# Mutating a minibinder against the centromere protein J C-terminal domain

The target is a centromere protein J C-terminal domain-containing protein from Eumetazoa.

Target sequence: LTVKVTFFNGDTKQIMADQRVIYYYSDAQTTHITYPDGMEVLHFPNNQTEKHFPDGRKEITFPDQTVKNLFPNGREESVLTDGTIIQVNPDGTKEIHFNTGQKEIHTADYKRREYPDGTVKTVYTDGRQETHYPTGRLRVKDKDGNIILDNRAGKATGE

Starting minibinder: QSIIGEIEEILESSKSAREAIKRIRKFFEENESSINNEQSDIYGRVLYALIRRAKEEEWSEEEIVQ

Predicted structure:
């Protein structure tokens, strides 16, 4: 059972056997597909595609092929074409996964950079700095740059 | 002047959703090479809203079977 209707304005509506409804808006050169489970897909004339999932998630594919996901709780995730992944949480906390293997985390309380060699550097809002080395060494500096903890053994303090 | 300003002017001055769609599409087609992802997102959101408006204004009951 497939039904196709062509309107005077050039719009078309097609009801497929699987119950998809495919609507083409001629003036917008935009296709809107509605699935029986409530999913929607839009194809815009600039090659942008949007998927609206039944649970409220939206997926936008931009003309440059960057993919952005918008989740119902307000979280966002973008996958850039160079492989970088950007994640924004509802509270504003941000994670960036660089294509170099570095990871960066931004919260209200600190900024943290994680390096491929296992080094982790954290800067807190009060100016305190922590460096955790892959050997287990932990170095802490106060806001003035003074070392206030330097656990060179990594195992002696129980970390 | 700005892309958002141009969109707002088109929306304010258009007499119908279909007129606005044609003008918005023409504007973005003429500026396609300079549109970034934020602006492309706005384009999609505006088109979607206008399409829904036009559908509400012009939706016809159809039952033509081939």
């Amino acid at each position: 059972l497939t039904v196709k209707v062509t309107f005077f304005n050039g719009d078309t509506k097609q009801i497929m056997a699987d119950q998809r409804v495919i609507y083409y808006y001629s003036d917008a050169q935009t296709t809107h597909i509605t699935y029986p489970d409530g999913m929607e897909v839009l194809h815009f004339p600039n090659n942008q595609t949007e998927k609206h999932f039944p649970d409220g998630r939206k997926e936008i594919t931009f003309p440059d092929q960057t993919v952005k996901n918008l989740f119902p709780n307000g979280r966002e995730e973008s996958v850039l074409t160079d492989g970088t992944i950007i994640q924004v949480n509802p509270d504003g906390t941000k994670e960036i996964h660089f294509n170099t293997g570095q990871k960066e985390i931004h919260t209200a309380d600190y900024k943290r950079r994680e390096y491929p060699d296992g080094t982790v550097k954290t800067v807190y809002t009060d100016g305190r700095q922590e460096t955790h080395y892959p050997t287990g060494r932990l170095r802490v500096k106060d806001k003035d740059g003074n070392i206030i903890l330097d656990n060179r053994a990594g195992k002696a303090t129980g970390e | 002047q700005s892309i958002i300003g141009e969109i707002e002017e088109i929306l304010e001055s258009s007499k119908s959703a279909r007129e606005a769609i044609k003008r918005i599409r023409k504007f973005f087609e003429e500026n396609e090479s300079s549109i970034n992802n934020e602006q492309s997102d706005i384009y999609g959101r505006v088109l979607y809203a206008l399409i829904r408006r036009a559908k509400e204004e012009e939706w016809s009951e159809e039952e033509i079977v081939q």

Every structure and binding outcome here is a computed prediction, and nothing has been measured.

1. Is the K22H variant worse at binding than the template, the best design so far? Result: Yes, it is predicted to be worse. Binder Lys22, in helix 2, rests against target Asp27, whereas histidine makes no steady contact. Binder Leu47 also loses target Pro45. A long, positive side chain may suit this acidic neighbourhood better.

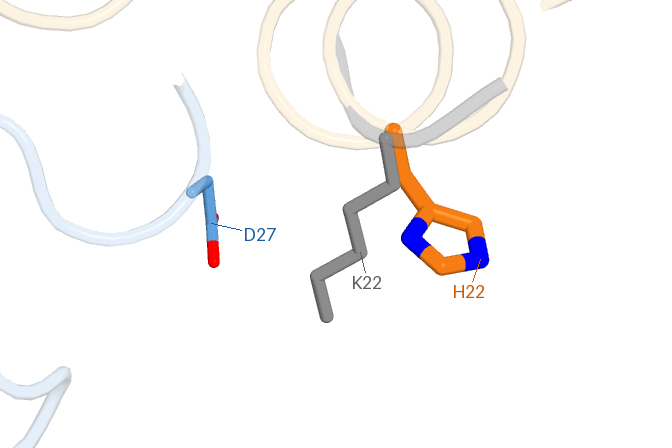
K22H near target Asp27, with the old side chain gray, the new one orange and target residues blue. Each close-up shows one of several predicted models, with close polar atoms joined by dashes; the text follows the consensus of the predictions, so the two can differ.

2. What's the verdict on R25Q? Result: Neutral, with predicted binding about unchanged. In helix 2, binder Arg25 hydrogen-bonds to the backbone of target Asp27 and lies against Ala28 and Gln29. Glutamine keeps only Ala28, and some helix 3 contacts shift or disappear. The arginine's extra contacts seem dispensable, but with no gain the template stays.

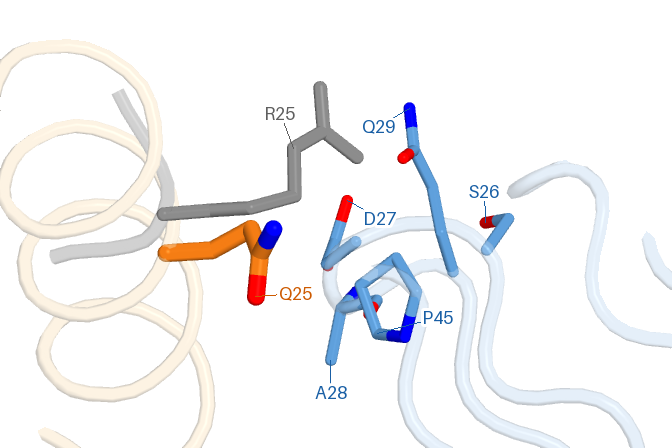
R25Q with target Asp27, Ala28 and Gln29.

3. Does R45I improve binding, or is it a liability? Result: It's a predicted liability. Binder Arg45, in helix 3, only grazes target Glu50. Isoleucine has no lasting contact, and binder Leu47 loses target Pro45. Removing a positive charge near a glutamate may matter, though so faint a contact explains little.

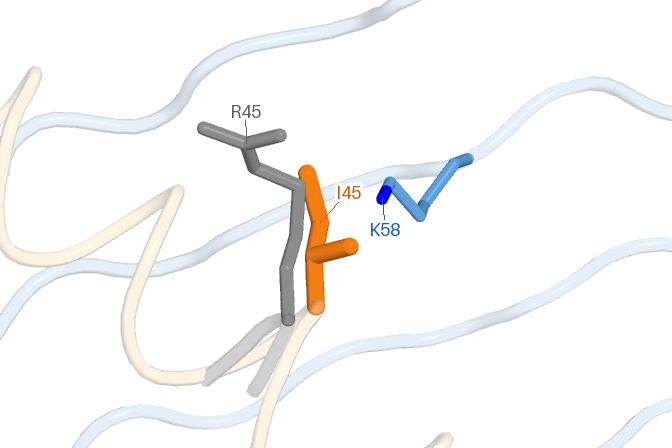
R45I with target Lys58.

4. Does the E62Q variant bind worse than the template? Result: No, the two are modelled as equivalent. Binder Glu62, late in helix 3, just brushes target Phe7, and glutamine has no steady partner. This peripheral charge appears to matter little, and the template is unchanged.

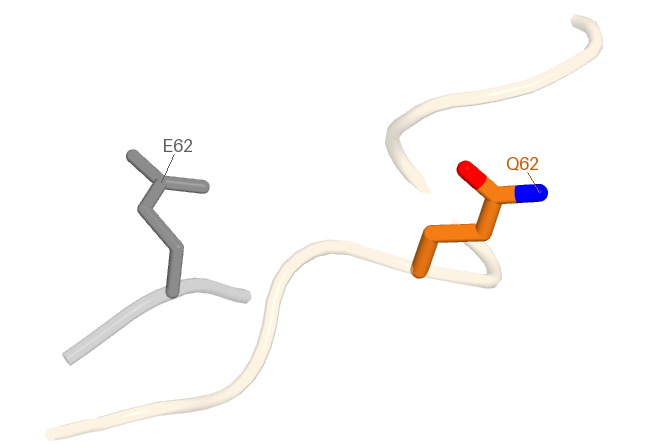
E62Q, with the old binder laid onto the new pose and no target residue close enough to draw.

5. What's the verdict on E29F with E58G? Result: Unfavourable, with far weaker predicted binding. Binder Glu29 (helix 2) and Glu58 (helix 3) lightly touch target Gln29 and Asn9, respectively. The variant has no reliable docked position. An exposed aromatic ring or a helix-loosening glycine could be responsible, but this step cannot separate them.

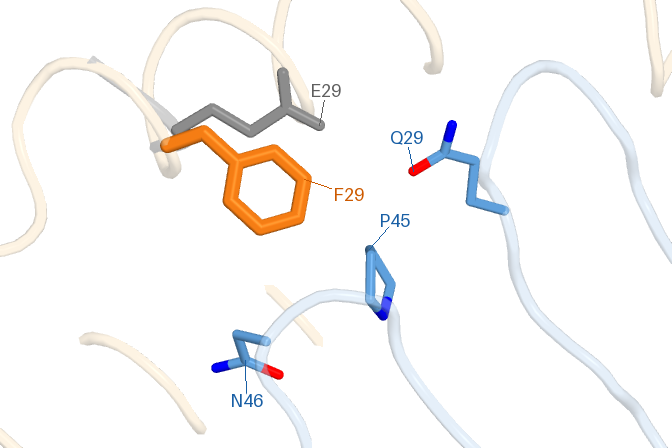
E29F near target Gln29, Pro45 and Asn46, with the variant laid onto the earlier design's pose.

6. Is I51V a help or a liability? Result: A liability, the prediction says. From helix 3, binder Ile51 nestles against target Tyr25, Ala28 and Thr30. Valine, one carbon smaller, reaches only Tyr25. Although binder Tyr48 picks up target Phe44, this patch seems to need the fuller hydrophobic side chain.

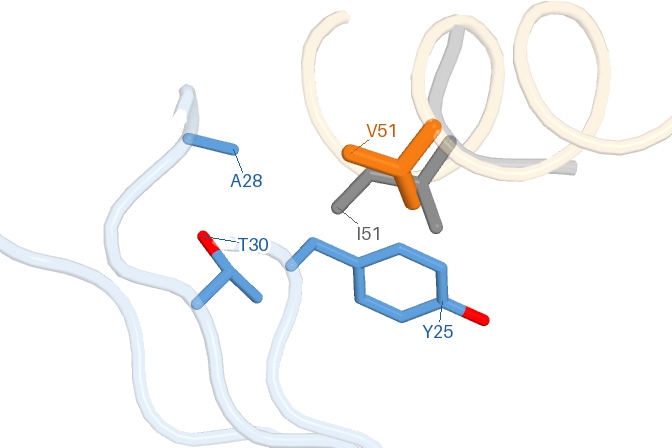
I51V with target Tyr25, Ala28 and Thr30.

7. Is the variant with R18K and Y48I worse at binding than the template? Result: No, it is predicted to be better. In helix 2, binder Arg18 touches target Asn9 and forms salt bridges with Asp11 and Asp27; lysine keeps only the Asp27 bridge. In helix 3, binder Tyr48 hydrogen-bonds to target Glu40 and contacts Leu42 and His52, while isoleucine sits against Leu42 and Phe44. Binder Lys55 also gains a hydrogen bond to target Tyr23. Isoleucine plausibly suits its greasy partners, but neither mutation can be credited alone. Both enter the template.

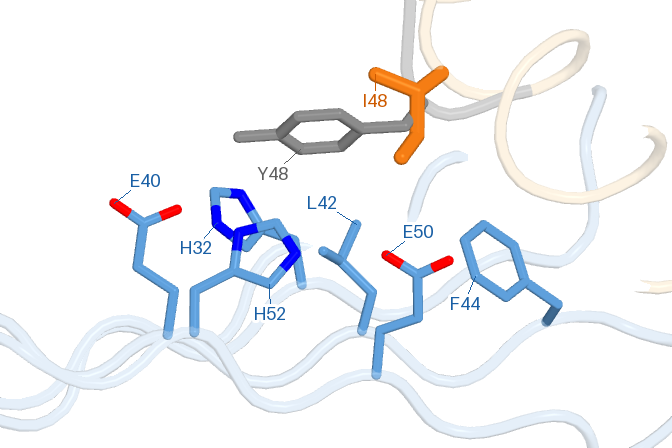
Y48I with target Glu40, Leu42, Phe44 and His52.

8. What's the verdict on L47Y with K55R? Result: Unfavourable, as modelled binding falls sharply. In the template's helix 3, Leu47 leans on target Phe44 and Pro45, and Lys55 bonds to target Tyr23. The variant cannot be placed with confidence. Tyrosine may be too bulky, or arginine may fit the lysine's site poorly.

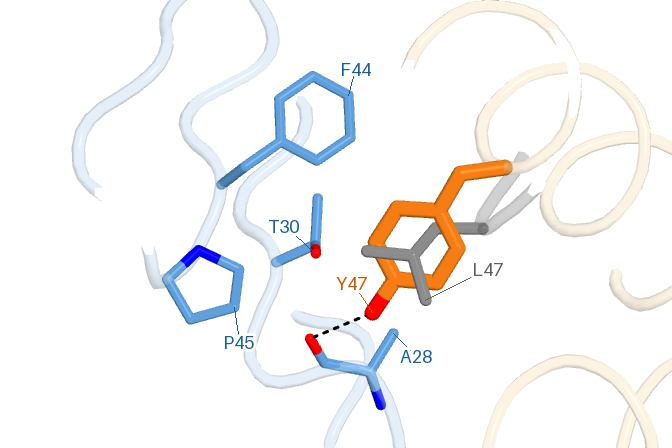
L47Y with target Ala28, Thr30, Phe44 and Pro45.

9. Do I21V and E58D improve binding, or are they a liability? Result: Together they are a large predicted liability. Binder Ile21, in helix 2, covers target Asp27 and Ala28, and in this template Glu58 hydrogen-bonds to target Asn9. No convincing complex emerges. Both mutations shorten a contacting side chain, so either could leave its partner out of reach.

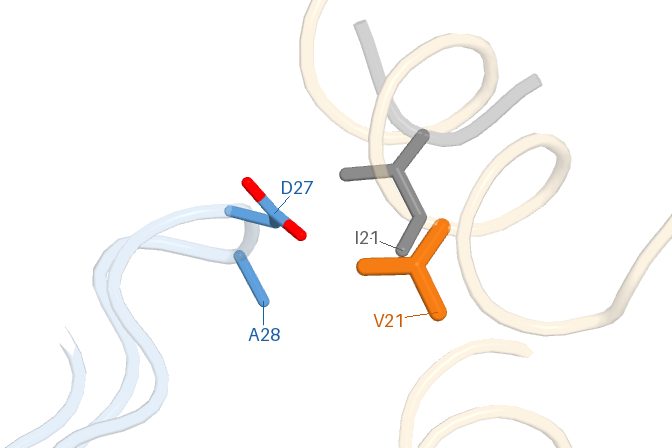
I21V with target Asp27 and Ala28.

10. Does the variant with N37H and E58M bind worse than the template? Result: Yes, far worse in the prediction. Binder Asn37, in helix 3, touches target Phe62 and hydrogen-bonds to Asp64. Histidine keeps both and adds Thr66. Methionine at binder position 58, however, cannot keep the bond to target Asn9. The links from binder Lys18 to target Asp27 and binder Lys55 to target Tyr23 also vanish. These polar losses may outweigh the added packing, though either mutation could cause them.

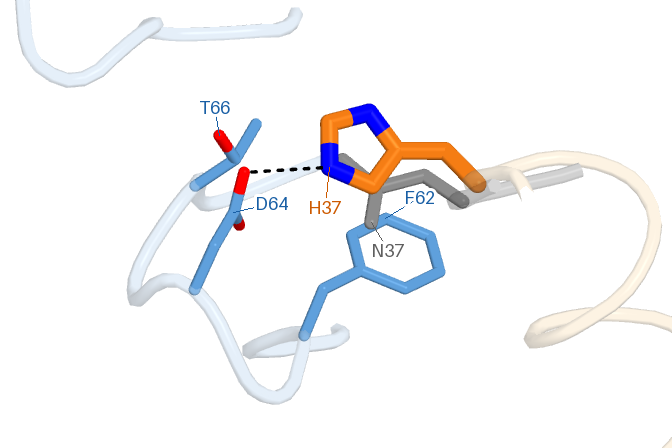
N37H with target Phe62, Asp64 and Thr66.

11. What's the verdict on E29Q? Result: Unfavourable, with much weaker computed binding. Binder Glu29 has no steady contact in this template, and glutamine only skims target Gln29. Binder Arg25 gains target Pro45, while binder Lys18 loses its salt bridge to target Asp27. These shifts hardly explain so large a drop; the glutamate may help stabilise the binder itself.

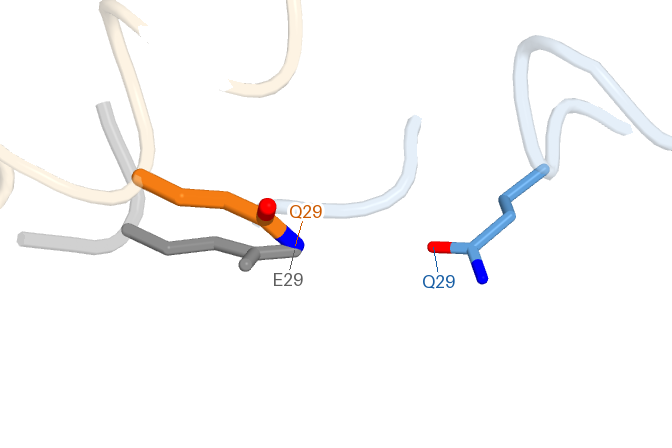
E29Q with target Gln29.

12. Does K55E improve binding, or is it a liability? Result: It's a severe predicted liability. Binder Lys55 hydrogen-bonds to target Tyr23, whereas glutamate bonds to and rests on Tyr25. Binder Asn37 gains a bond to target Thr66. The new contacts do not compensate, perhaps because the reversed charge sits poorly near target Asp11.

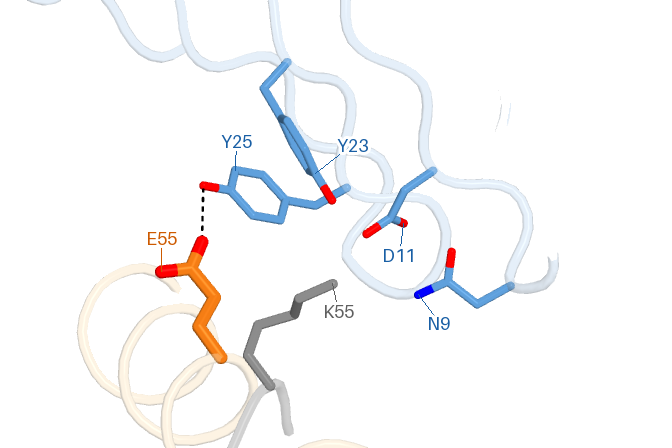
K55E with target Asn9, Asp11, Tyr23 and Tyr25.

13. Is the variant with L47E and K55V worse than the template? Result: Yes, it is expected to bind far worse. No trustworthy pose is found. Glutamate puts a charge where binder Leu47 meets the nonpolar target residues Phe44 and Pro45, and valine cannot make Lys55's hydrogen bond to target Tyr23. Either could account for the result.

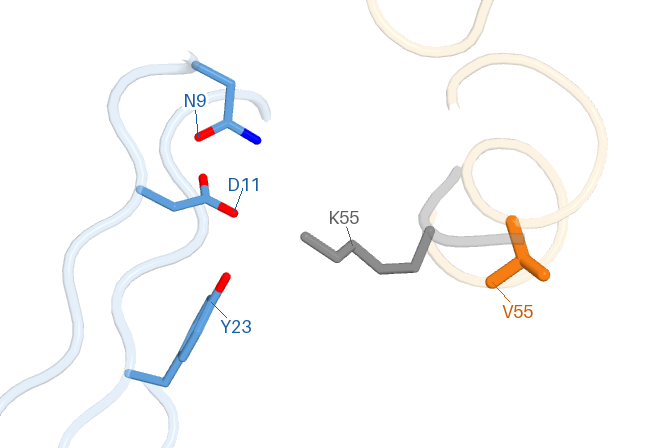
K55V near target Asn9, Asp11 and Tyr23, with the variant laid onto the earlier design's pose.

14. What's the verdict on S40D? Result: Unfavourable, with a steep fall in predicted binding. Binder Ser40, in helix 3, hydrogen-bonds to target Asn46 and Gln48, has a backbone bond to Gln48 as well, and touches Phe62. With aspartate, the docking becomes uncertain. This snug polar site probably resists a negative charge, especially one that cannot donate a hydrogen bond.

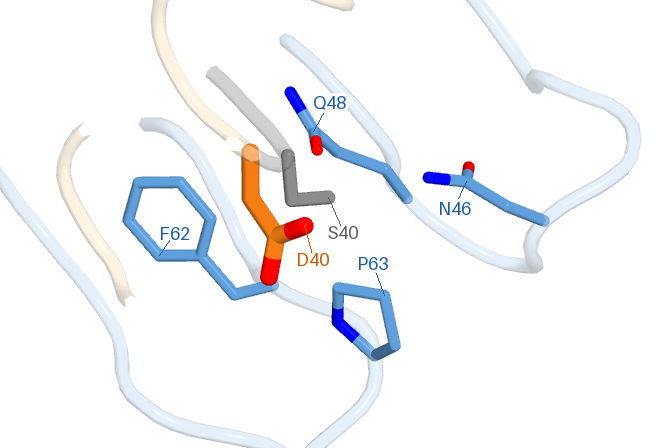
S40D with target Asn46, Gln48, Phe62 and Pro63.

15. Do S40G and E58Y help binding or hinder it? Result: They are predicted to hinder it greatly. Again the complex is uncertain. Glycine removes the binder hydroxyl that engages target Asn46 and Gln48, while tyrosine puts a large ring where Glu58 bonds to target Asn9. Their separate costs are unknown.

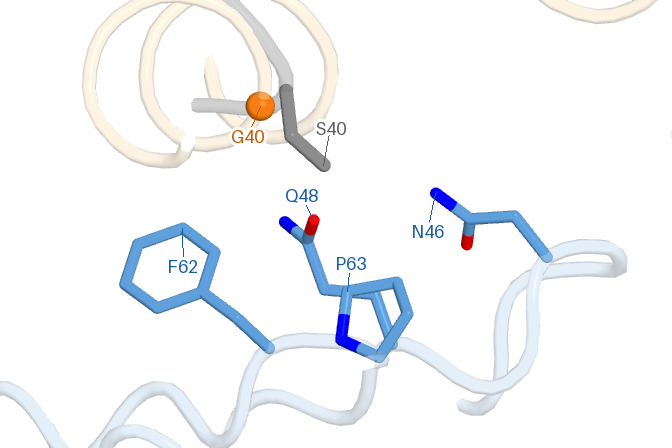
S40G with target Asn46, Gln48, Phe62 and Pro63.

16. Is the D41Q variant worse at binding than the template? Result: No, it is modelled as better. Binder Asp41, in helix 3, touches target Phe62 and forms a salt bridge with Lys68, but lies close to the negative Glu50. Glutamine keeps Phe62, hydrogen-bonds to Lys68 and reaches Ile60. The longer, neutral side chain probably relieves repulsion while adding packing. D41Q joins the template.

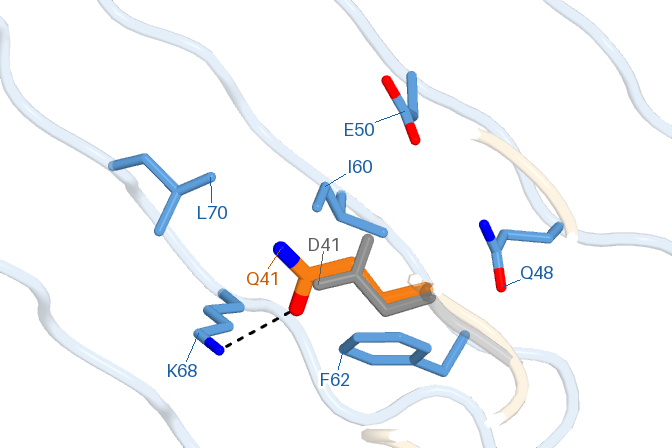
D41Q with target Glu50, Ile60, Phe62 and Lys68.

17. What's the verdict on F28M with S40N? Result: Neutral, with predicted binding much the same. Binder position 28, in helix 2, has no steady target contact either way. Binder Asn40 keeps serine's bond to target Asn46, its backbone bond to Gln48 and its Phe62 contact. It loses the side-chain bond to Gln48 but adds Pro63. A neutral hydrogen-bond donor seems acceptable here, though neither mutation is kept.

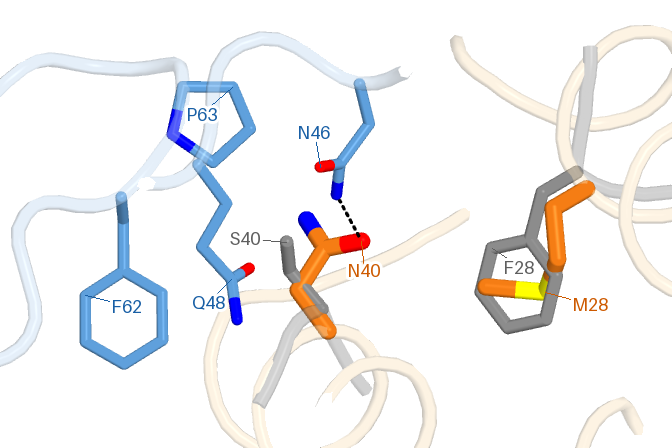
S40N and F28M, with target Asn46, Gln48, Phe62 and Pro63.

18. Does K22R improve binding, or is it a liability? Result: Neither; it's predicted to be neutral. In this template, neither lysine nor arginine at binder position 22 holds a steady contact. Binder Lys18 still touches target Asp27 but loses the salt bridge, suggesting that the bridge is not essential. The template keeps Lys22.

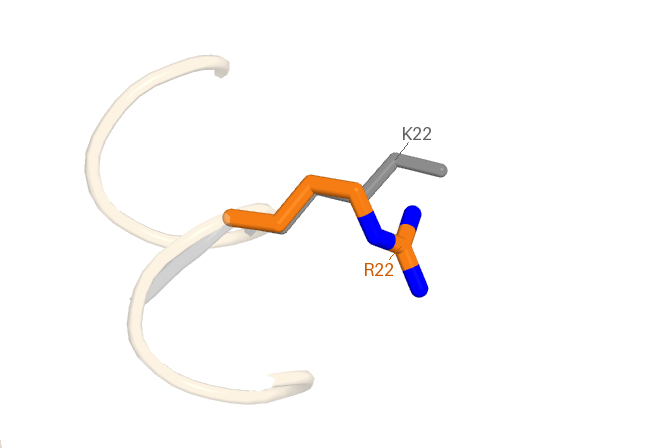
K22R, with no target residue close enough to draw.

The best design is the template from step 16, carrying R18K, D41Q and Y48I. It has a confidently modelled interface and is predicted to bind far better than the starting design.

Final sequence: QSIIGEIEEILESSKSAKEAIKRIRKFFEENESSINNEQSQIYGRVLIALIRRAKEEEWSEEEIVQ

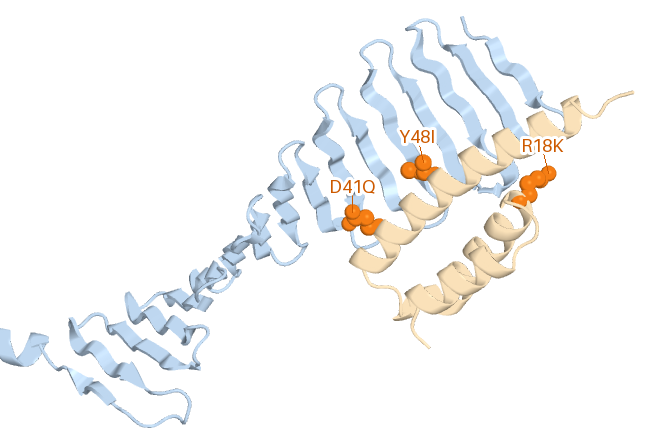
The final complex, with the target pale blue, the binder pale orange and side chains that differ from the start as orange spheres.

So what does this target want? The predictions favor a hydrophobic stripe along the binder's helix 3: Leu47 against target Phe44 and Pro45, Ile48 against Leu42 and Phe44, and Ile51 against Tyr25, Ala28 and Thr30. Earlier in that helix, they favor neutral polar side chains: Asn37 for target Asp64, Ser40 or possibly asparagine for Asn46 and Gln48, and Gln41 for Ile60, Phe62 and Lys68.

Further along, binder Lys55 bonds to target Tyr23 and Glu58 to Asn9. Every variant replacing Glu58 fares badly, although each carries a second mutation. From helix 2, Lys18, Ile21 and Arg25 gather around target Asp27 and Ala28, with glutamine tolerated at binder position 25.

In the binder, the predictions argue against negative charge at positions 40, 41 and 55, a smaller side chain at 51 and histidine at 22. They also favor keeping Glu29 and Arg45, even though both make little contact with the target.